Q: Which surface of the HPt domain-containing protein from Roseivivax does this nanobody cover? Both chains are numbered sequentially from their first residue.
Target sequence: MIDTKRISELRAELGSECFAEVAALFMADLESALGTIDPARADAVAQFHLVKGLALNLGFRDFAQLCSRIEAKDASAEDINALNRLYSTSKDALVPYLRSGDEGA
Starting binder sequence: QVQLQESGGGLVQAGGSLRLSCAASGSISSNDLMGWYRQAPGKQRELVAVILSRHIRYADSVKGRFTISRDNAKNTVYLQMDSLRPEDTAVYYCNAITVSNPGEVYWGQGTQVTVSS

The predicted pose of the binder on its target:
Amino acid sequence: MIDTKRISELRAELGSECFAEVAALFMADLESALGTIDPARADAVAQFHLVKGLALNLGFRDFAQLCSRIEAKDASAEDINALNRLYSTSKDALVPYLRSGDEGA
Amino acid sequence: QVQLQESGGGLVQAGGSLRLSCAASGSISSNDLMGWYRQAPGKQRELVAVILSRHIRYADSVKGRFTISRDNAKNTVYLQMDSLRPEDTAVYYCNAITVSNPGEVYWGQGTQVTVSS
Repeated sequence: MIDTKRISELRAELGSECFAEVAALFMADLESALGTIDPARADAVAQFHLVKGLALNLGFRDFAQLCSRIEAKDASAEDINALNRLYSTSKDALVPYLRSGDEGA
Repeated sequence: QVQLQESGGGLVQAGGSLRLSCAASGSISSNDLMGWYRQAPGKQRELVAVILSRHIRYADSVKGRFTISRDNAKNTVYLQMDSLRPEDTAVYYCNAITVSNPGEVYWGQGTQVTVSS
């Protein structure tokens, strides 16, 4: 589902509090991009590529793999629905890493 | 590969202003996160401001006083710091997180900001 090694590396690099703030920013940008993505647009491939890159920074590995498969074909409305469902699942899996509990100083 | 070069730090009196610049060498796009962090002696590093595409986030302590902006043509991010206070005294670090596979984290060398009372 998620790349826990990437998440742990970014969390260690930024610190737990800064990671949570940065992750919130990446999620806000990803949600905005998902909300406006349109497979009928001439730049649809670029839109999926952007969404994939944002997801990789959050460690959303399975989401990013789905983006890659969609880039390789004509995207459909069902592909967008699948991305939104996988985003929701990936976000839920990230939640434990947003807490600064026992790693706070 | 990206290198970040900060400038614009210095000594200023309380109530004064400074503008920090961070120039990126290499490929930085509007889809990459850039931002400013600061660390005062004996304190943990804290986020000051970050910008990703059109989304901006500020620390509560600097809202209304600091403004982050970005010039994508120059691969440069700016921090306009107004109404400076002694508690803003710190080393300010530029940061970039690229949107690549895998994304990379880059830090500048830091620039000292000292606000005298």

A: It covers a helical face with a greasy middle, where Leu14, Cys18, Leu25, Phe26, Leu50 and Leu54 are exposed. Charged target residues surround it: Arg6, Glu13, Glu21 and Asp29. In the starting model, binder Leu33, Val50 and Leu52 sit on the greasy part, binder Arg57 pairs with target Glu21, and CDR3 runs along Arg6, Glu13, Leu14 and Leu54. Everything here, poses and binding verdicts alike, is computed from predicted structures; nothing has been measured.

Q: The first mutant carries Leu33 to Ile in CDR1, Ser53 to Lys in CDR2 and Thr98 to Ser in CDR3. Leu33 packs against target Phe26, Ser53 hydrogen-bonds to Asp29, and the backbone of Thr98 bonds to Asn57. Does the trio make the binder bind better?

A: No, it is predicted to bind worse, so the start remains the running best. Yet Ile33 reaches Leu25 as well as Phe26, Lys53 forms a salt bridge with Asp29, and Ser98 keeps the backbone bond. The contacts don't explain the loss.

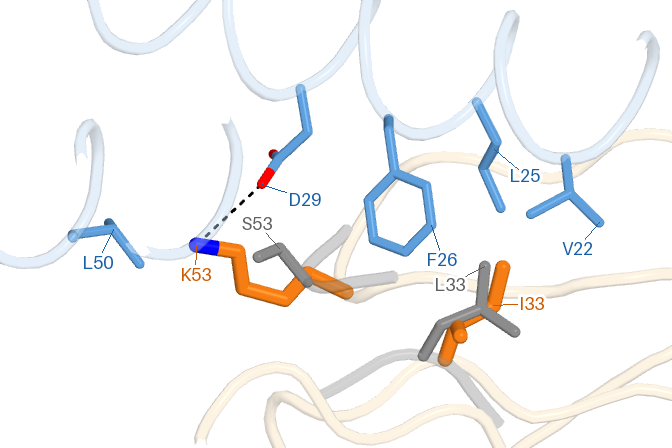
Leu33 to Ile and Ser53 to Lys near target Leu25, Phe26 and Asp29, with the old side chains gray, the new ones orange and the target's residues blue. Throughout, dashed lines are the polar contacts of just the one model drawn; the discussion ignores those that don't recur across predictions.

Q: Next, a single replacement in CDR3: Gly103 to Thr. Gly103 has no side chain, but its backbone hydrogen-bonds to target Arg6. Gain, loss or wash?

A: A loss, and a large one by prediction; the mutant is dropped. Thr103 still bonds to Arg6 and packs on it, but at the other end of the interface Leu52 and Ser53 both lose their contacts with Asp29. Those losses may be part of the cost.

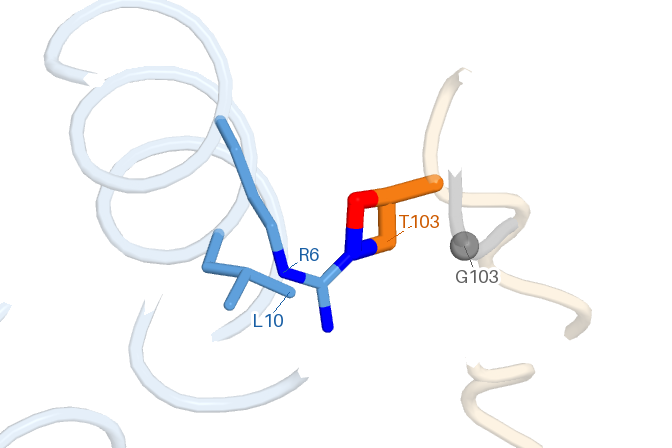
Gly103 to Thr near target Arg6 and Leu10, with the old binder laid onto the new pose.

Q: Now Leu52 to Ile alone, in CDR2. Leu52 packs on target Leu25, Phe26 and Asp29. Should I expect a boost?

A: Yes, a boost is predicted, and Ile52 is carried forward in the new running best. It packs on the same three residues. Nearby, His55 gains a hydrogen bond to Ser32 and Arg57 touches Ala24, while Ser53 gives up its bond to Asp29. The side chains are equal in size and greasiness, so a better fit of Ile's shape is only an inference.

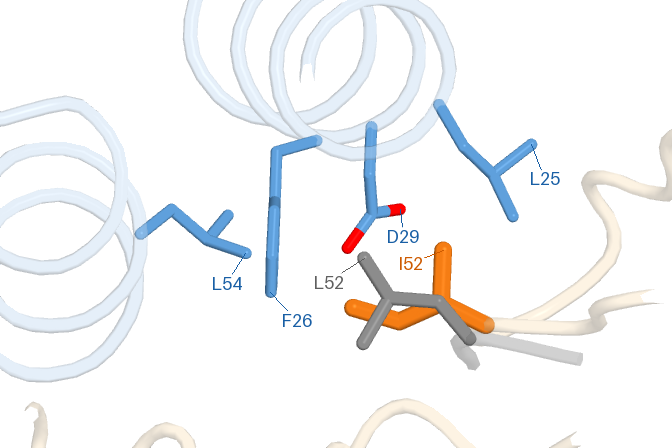
Leu52 to Ile near target Leu25, Phe26, Asp29 and Leu54.

Q: On that background, take Asn31 to Ser, Ile52 to Val and Gly103 to Glu together. Asn31 packs on target Leu50, Ile52 holds its greasy patch, and Gly103 only grazes Arg6 and Asn57. How would you characterise the outcome?

A: Badly impaired binding, by prediction, so the running best stands. The model settles on no reliable placement for this mutant, so its new contacts can't be read and no single replacement can be blamed.

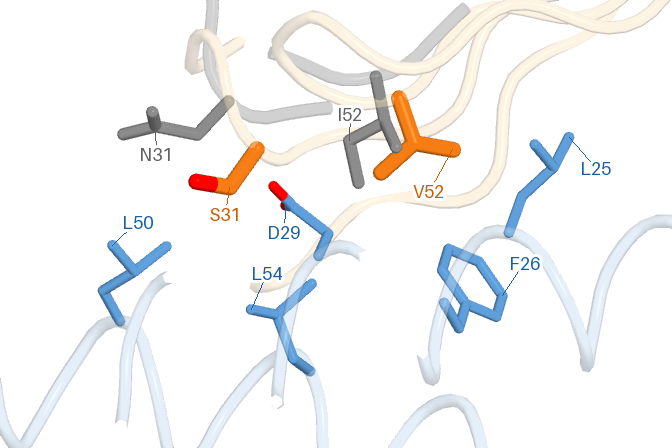
Asn31 to Ser and Ile52 to Val near target Leu25, Phe26, Asp29, Leu50 and Leu54.

Q: Another trio: Ser53 to Asn, Gly103 to Tyr and Val105 to His. Ser53 and Gly103 make only slight contacts, while Val105 in CDR3 packs on target Glu13. Is binding enhanced?

A: No, it is predicted to be much diminished, and the mutant is set aside. The new residues do make contacts: Asn53 bonds to Asp29, Tyr103 packs on Arg6 and Leu56, and His105 bonds to Glu13. But His55 loses Ser32, Arg57 loses Ala24 and Trp107 loses its packing on Leu14. Those losses plausibly outweigh the gains.

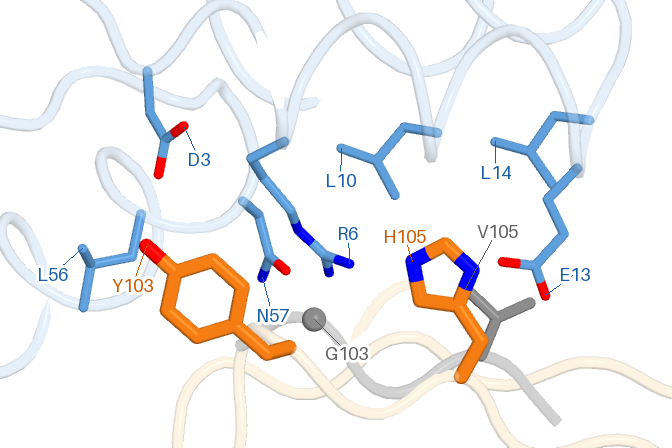
Gly103 to Tyr and Val105 to His near target Arg6, Glu13, Leu14 and Leu56.

Q: Back in CDR2: Ile51 to Leu, Ile52 to His and Arg54 to Val. Ile52 is the main contact, on Leu25, Phe26 and Asp29; Ile51 and Arg54 lightly brush Leu25 and Ser32. Which binds more tightly, this mutant or the running best?

A: The running best, by a wide predicted margin. His52 bonds to Asp29 and packs on it and Leu54, but leaves Leu25 and Phe26. Leu51 and Val54 touch nothing steadily. A polar ring is probably a poor substitute for a greasy side chain at position 52.

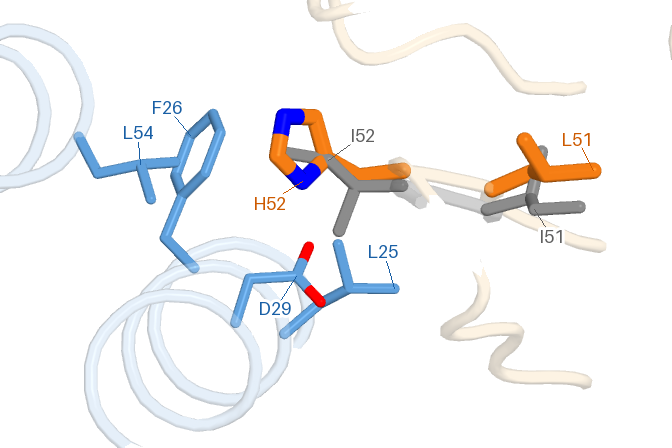
Ile51 to Leu and Ile52 to His near target Leu25, Phe26, Asp29 and Leu54.

Q: Leu33 to Tyr, on its own. In the running best, Leu33 packs on target Leu25 and Phe26. Does Tyr bind better?

A: No, much worse, according to the prediction, and Leu33 stays. Tyr33 keeps Phe26 and picks up Val22 but loses Leu25. Around it, His55 also leaves Leu25, Arg57 loses its salt bridge with Glu21, and Trp107 loses its hydrogen bond to Glu13. The bulkier ring probably doesn't fit here without disturbing its neighbours.

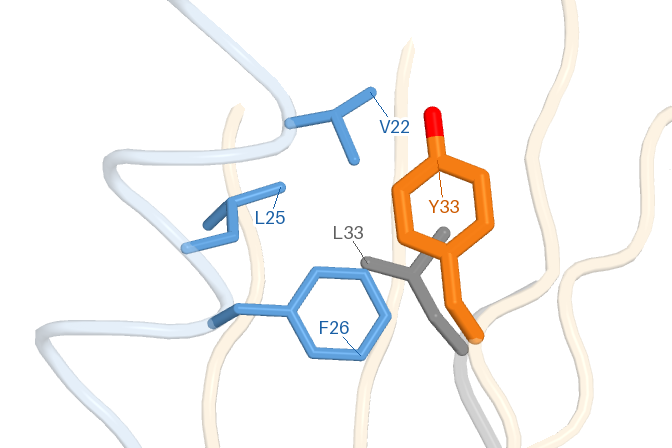
Leu33 to Tyr near target Val22, Leu25 and Phe26.

Q: Glu104 to Ser, another single replacement, in CDR3. Glu104 comes only marginally close to target Arg6. Gain, loss or wash?

A: A wash, by prediction, and the running best is kept. Ser104 has no lasting contact with the target. Glu104's charge could in principle suit Arg6, but the original contact is probably too slight to matter.

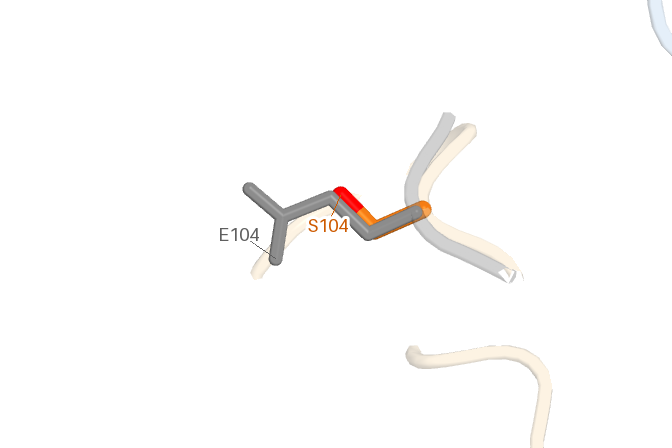
Glu104 to Ser, with no target residue close enough to be drawn.

Q: Ser53 to Arg, Arg57 to Lys and Val105 to Ala, together. Ser53 hardly meets Asp29, Arg57 packs on Glu21, Ala24 and Leu25 and pairs with Glu21, and Val105 packs on Glu13. Should I expect a boost?

A: No, expect a steep decline, as modelled; nothing is carried forward. Arg53 gains a salt bridge with Asp29, Lys57 keeps the one with Glu21, and Ala105 still meets Glu13. But the whole pose shifts: Leu33 and Val50 come off Leu25, and Tyr37 comes off Cys18. Lost greasy contact likely costs more than the added charge pair returns.

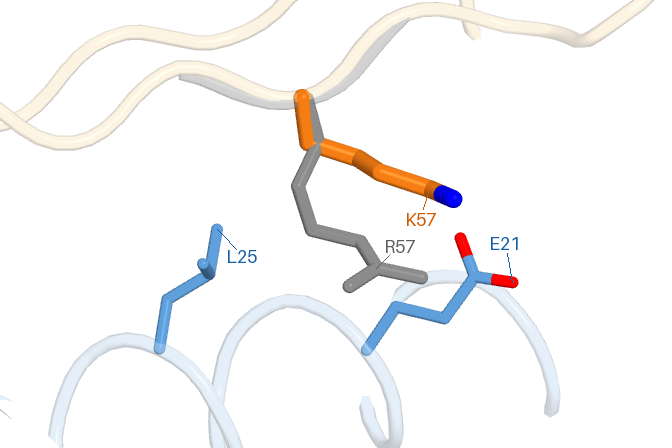
Arg57 to Lys near target Glu21 and Leu25, with the old binder laid onto the new pose.

Q: Leu33 to Glu, His55 to Asn and Val105 to Tyr. Leu33 sits on Leu25 and Phe26; His55 packs on Leu25, Ala28 and Asp29 and bonds to Ser32; Val105 packs on Glu13. What is the outcome?

A: Strongly impaired binding is predicted, and the running best holds. Glu33 barely meets Val22 and Phe26, and Asn55 keeps only a hydrogen bond, to Asp29. Tyr105 adds Leu10 to Glu13, but Arg57 loses its salt bridge with Glu21. A charged side chain on a greasy patch is a likely contributor, though the three changes can't be separated.

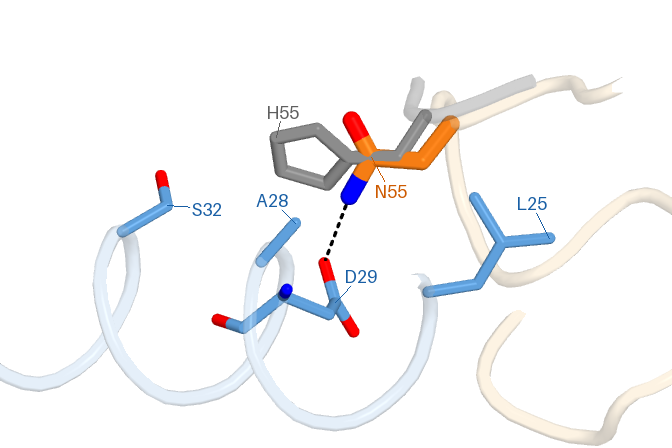
His55 to Asn near target Leu25, Ala28, Asp29 and Ser32.

Q: Asn31 to Ser, Ser53 to Ile and Ile56 to Val. Asn31 packs on target Leu50, while Ser53 and Ile56 make faint contacts with Asp29 and Leu25. Is binding enhanced?

A: No, the prediction is far weaker binding, and the mutant is discarded. Ile53 now packs on Leu50, where Ser31 has only a weak touch, and Val56 is as marginal as Ile56. His55 gains a bond to Asp29; Arg57 loses Ala24. These modest changes don't account for so large a drop.

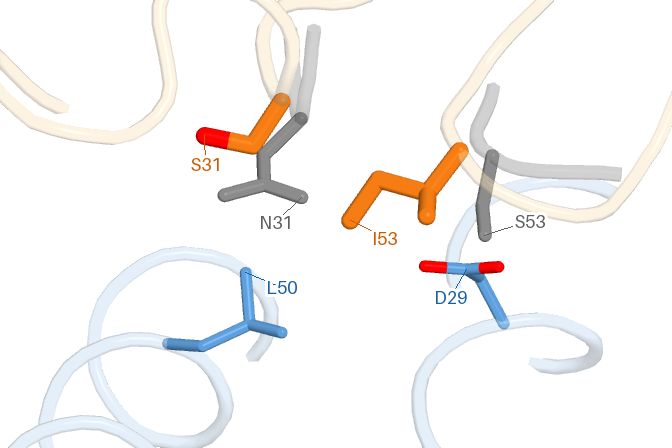
Asn31 to Ser and Ser53 to Ile near target Asp29 and Leu50.

Q: Val50 to Tyr, Ser53 to Phe and Arg57 to His. Val50 packs on target Leu25, Ser53 is marginal, and Arg57 is paired with Glu21. Which is the tighter binder, this mutant or the running best?

A: The running best, by far, in the prediction. The pose shifts, Tyr50 and His57 lose steady contact with the target, and Phe53 only skims Leu50. Asn31 leaves Leu50, and Leu33 and Ile52 leave Leu25, though Val99 gains Leu56. Losing both the greasy contact at 50 and the charge pair at 57 is a plausible cause.

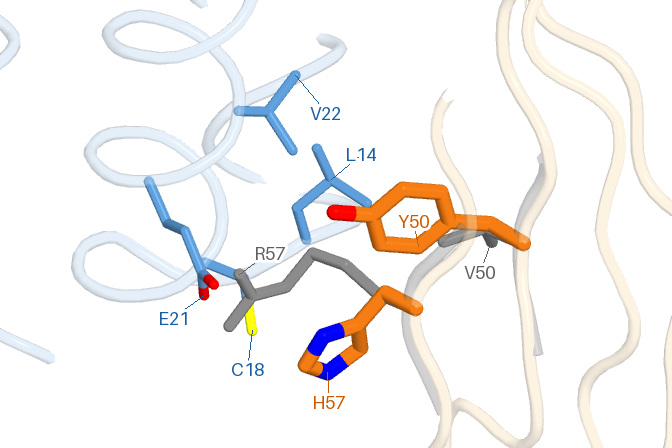
Val50 to Tyr and Arg57 to His near target Leu14, Cys18, Glu21 and Val22, with the old binder laid onto the new pose.

Q: Ser53 to Gly, His55 to Gln and Ser100 to Tyr. Ser53 is marginal, His55 packs on Leu25, Ala28 and Asp29 and bonds to Ser32, and Ser100 in CDR3 has no steady contact. Does the binder improve?

A: Yes, binding is predicted to go up, and all three replacements join the running best. Tyr100 now packs on His49 and Leu50. Gln55 keeps the packing but not the bond to Ser32, Gly53 is still marginal, and Arg57 loses Ala24. The new aromatic contact probably helps, but no mutant isolates it.

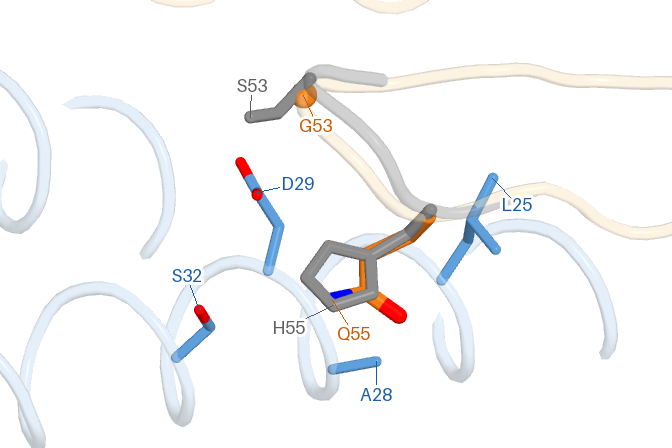
Ser53 to Gly and His55 to Gln near target Leu25, Ala28, Asp29 and Ser32.

Q: From there, Arg54 to His, Ile56 to Phe and Arg57 to Lys. Arg54 and Ile56 lightly touch Asp29 and Leu25; Arg57 packs on Glu21 and pairs with it. Gain, loss or wash?

A: A wash, as predicted, so the running best is unchanged. His54 and Phe56 stay marginal. Lys57 packs on Glu21 and Leu25 without a clear salt bridge, and Gln55 comes off Leu25. Lys keeps the positive charge near Glu21, which may be why little is lost.

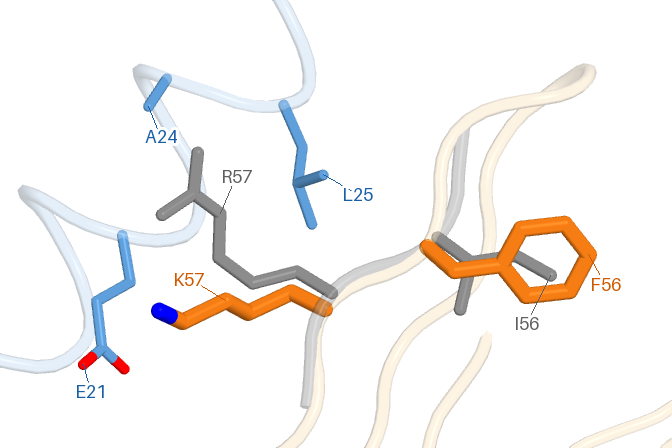
Ile56 to Phe and Arg57 to Lys near target Glu21, Ala24 and Leu25.

Q: Asn31 to Tyr, Ile52 to Leu and Val105 to Lys. Asn31 packs on Leu50, Ile52 on Leu25, Phe26 and Asp29, and Val105 on Glu13. Should I expect a boost?

A: No, a sharp decline is predicted, and the mutant goes no further. Tyr31 reaches Asp29, Leu50 and Leu54, and Lys105 pairs with Glu13. But Leu52 loses Asp29, Gln55 loses Ala28 and Asp29, and Arg45 loses its hydrogen bond to Glu13's backbone. The new contacts seem not to repay that disruption.

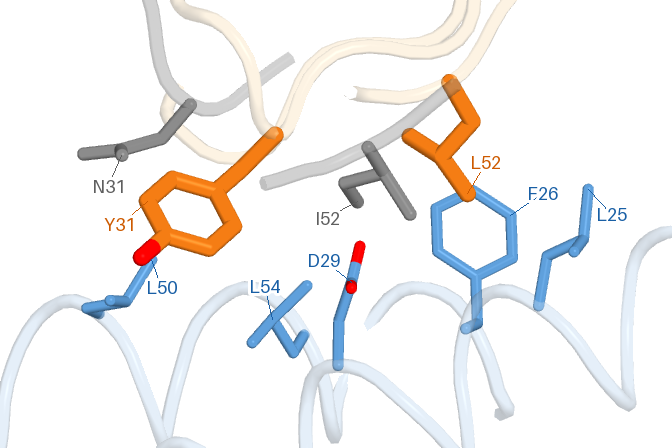
Asn31 to Tyr and Ile52 to Leu near target Leu25, Phe26, Asp29, Leu50 and Leu54.

Q: Three in CDR3: Asn101 to Glu, Gly103 to Leu and Val105 to Leu. Asn101 has no steady contact, Gly103 grazes Arg6 and Asn57, and Val105 packs on Glu13. How would you characterise the outcome?

A: Improved binding, by prediction, and the trio enters the running best. Glu101 pairs with Lys52 and packs on Leu56, Leu103 packs on Arg6 and Leu56, and Leu105 packs on Glu13 and Leu14. Tyr37 also gains Leu14. Added greasy contact plus a matched charge pair is the likely reason, with the shares unresolved.

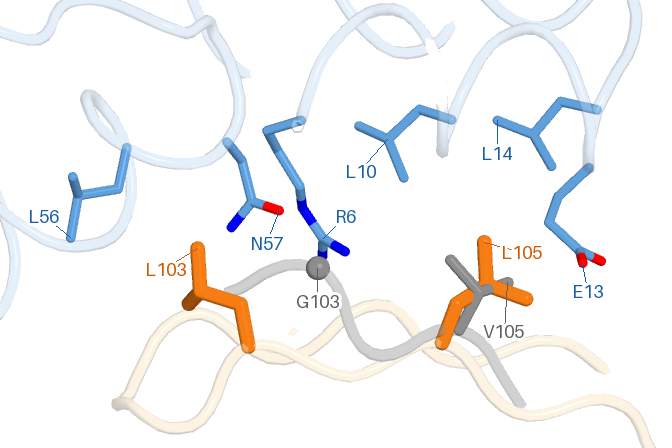
Gly103 to Leu and Val105 to Leu near target Arg6, Glu13, Leu14 and Leu56.

Q: Which design stands as the overall best?

A: That last mutant, predicted to bind far better than the start. It carries Ile52, Gly53, Gln55, Tyr100, Glu101, Leu103 and Leu105.
Final binder sequence: QVQLQESGGGLVQAGGSLRLSCAASGSISSNDLMGWYRQAPGKQRELVAVIIGRQIRYADSVKGRFTISRDNAKNTVYLQMDSLRPEDTAVYYCNAITVYEPLELYWGQGTQVTVSS

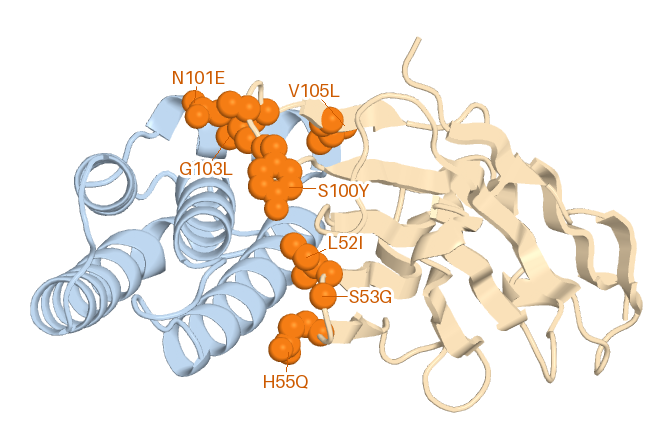
The whole final complex, with the target pale blue, the binder pale orange and the side chains that differ from the start shown as orange spheres.

Q: What, then, does this target want from a binder?

A: The predictions favor a greasy core with matched charges around it. At position 33, keep Leu on Leu25 and Phe26: Tyr alone is costly, and Ile and Glu appear only in losing groups. At 52, Ile beats Leu in a direct comparison, while Val and His occur only in losing groups. Val50 is best left on Leu25, though its one replacement came with others.

At 57, a positive side chain suits Glu21. Arg is the safe choice; Lys is tolerated in one group and sits in a losing one elsewhere. In CDR3, the predictions favor Tyr100 on His49 and Leu50, Glu101 facing Lys52, and Leu at 103 and 105, all credited only as groups. Thr103 fails alone, so filling that spot is not enough by itself.

Avoid chasing Asp29 from position 53: Lys and Arg both form the salt bridge there, yet both mutants are predicted to lose, while the small Gly sits in a winning group. More broadly, a new contact is worth little if it pulls its neighbours off the greasy patch.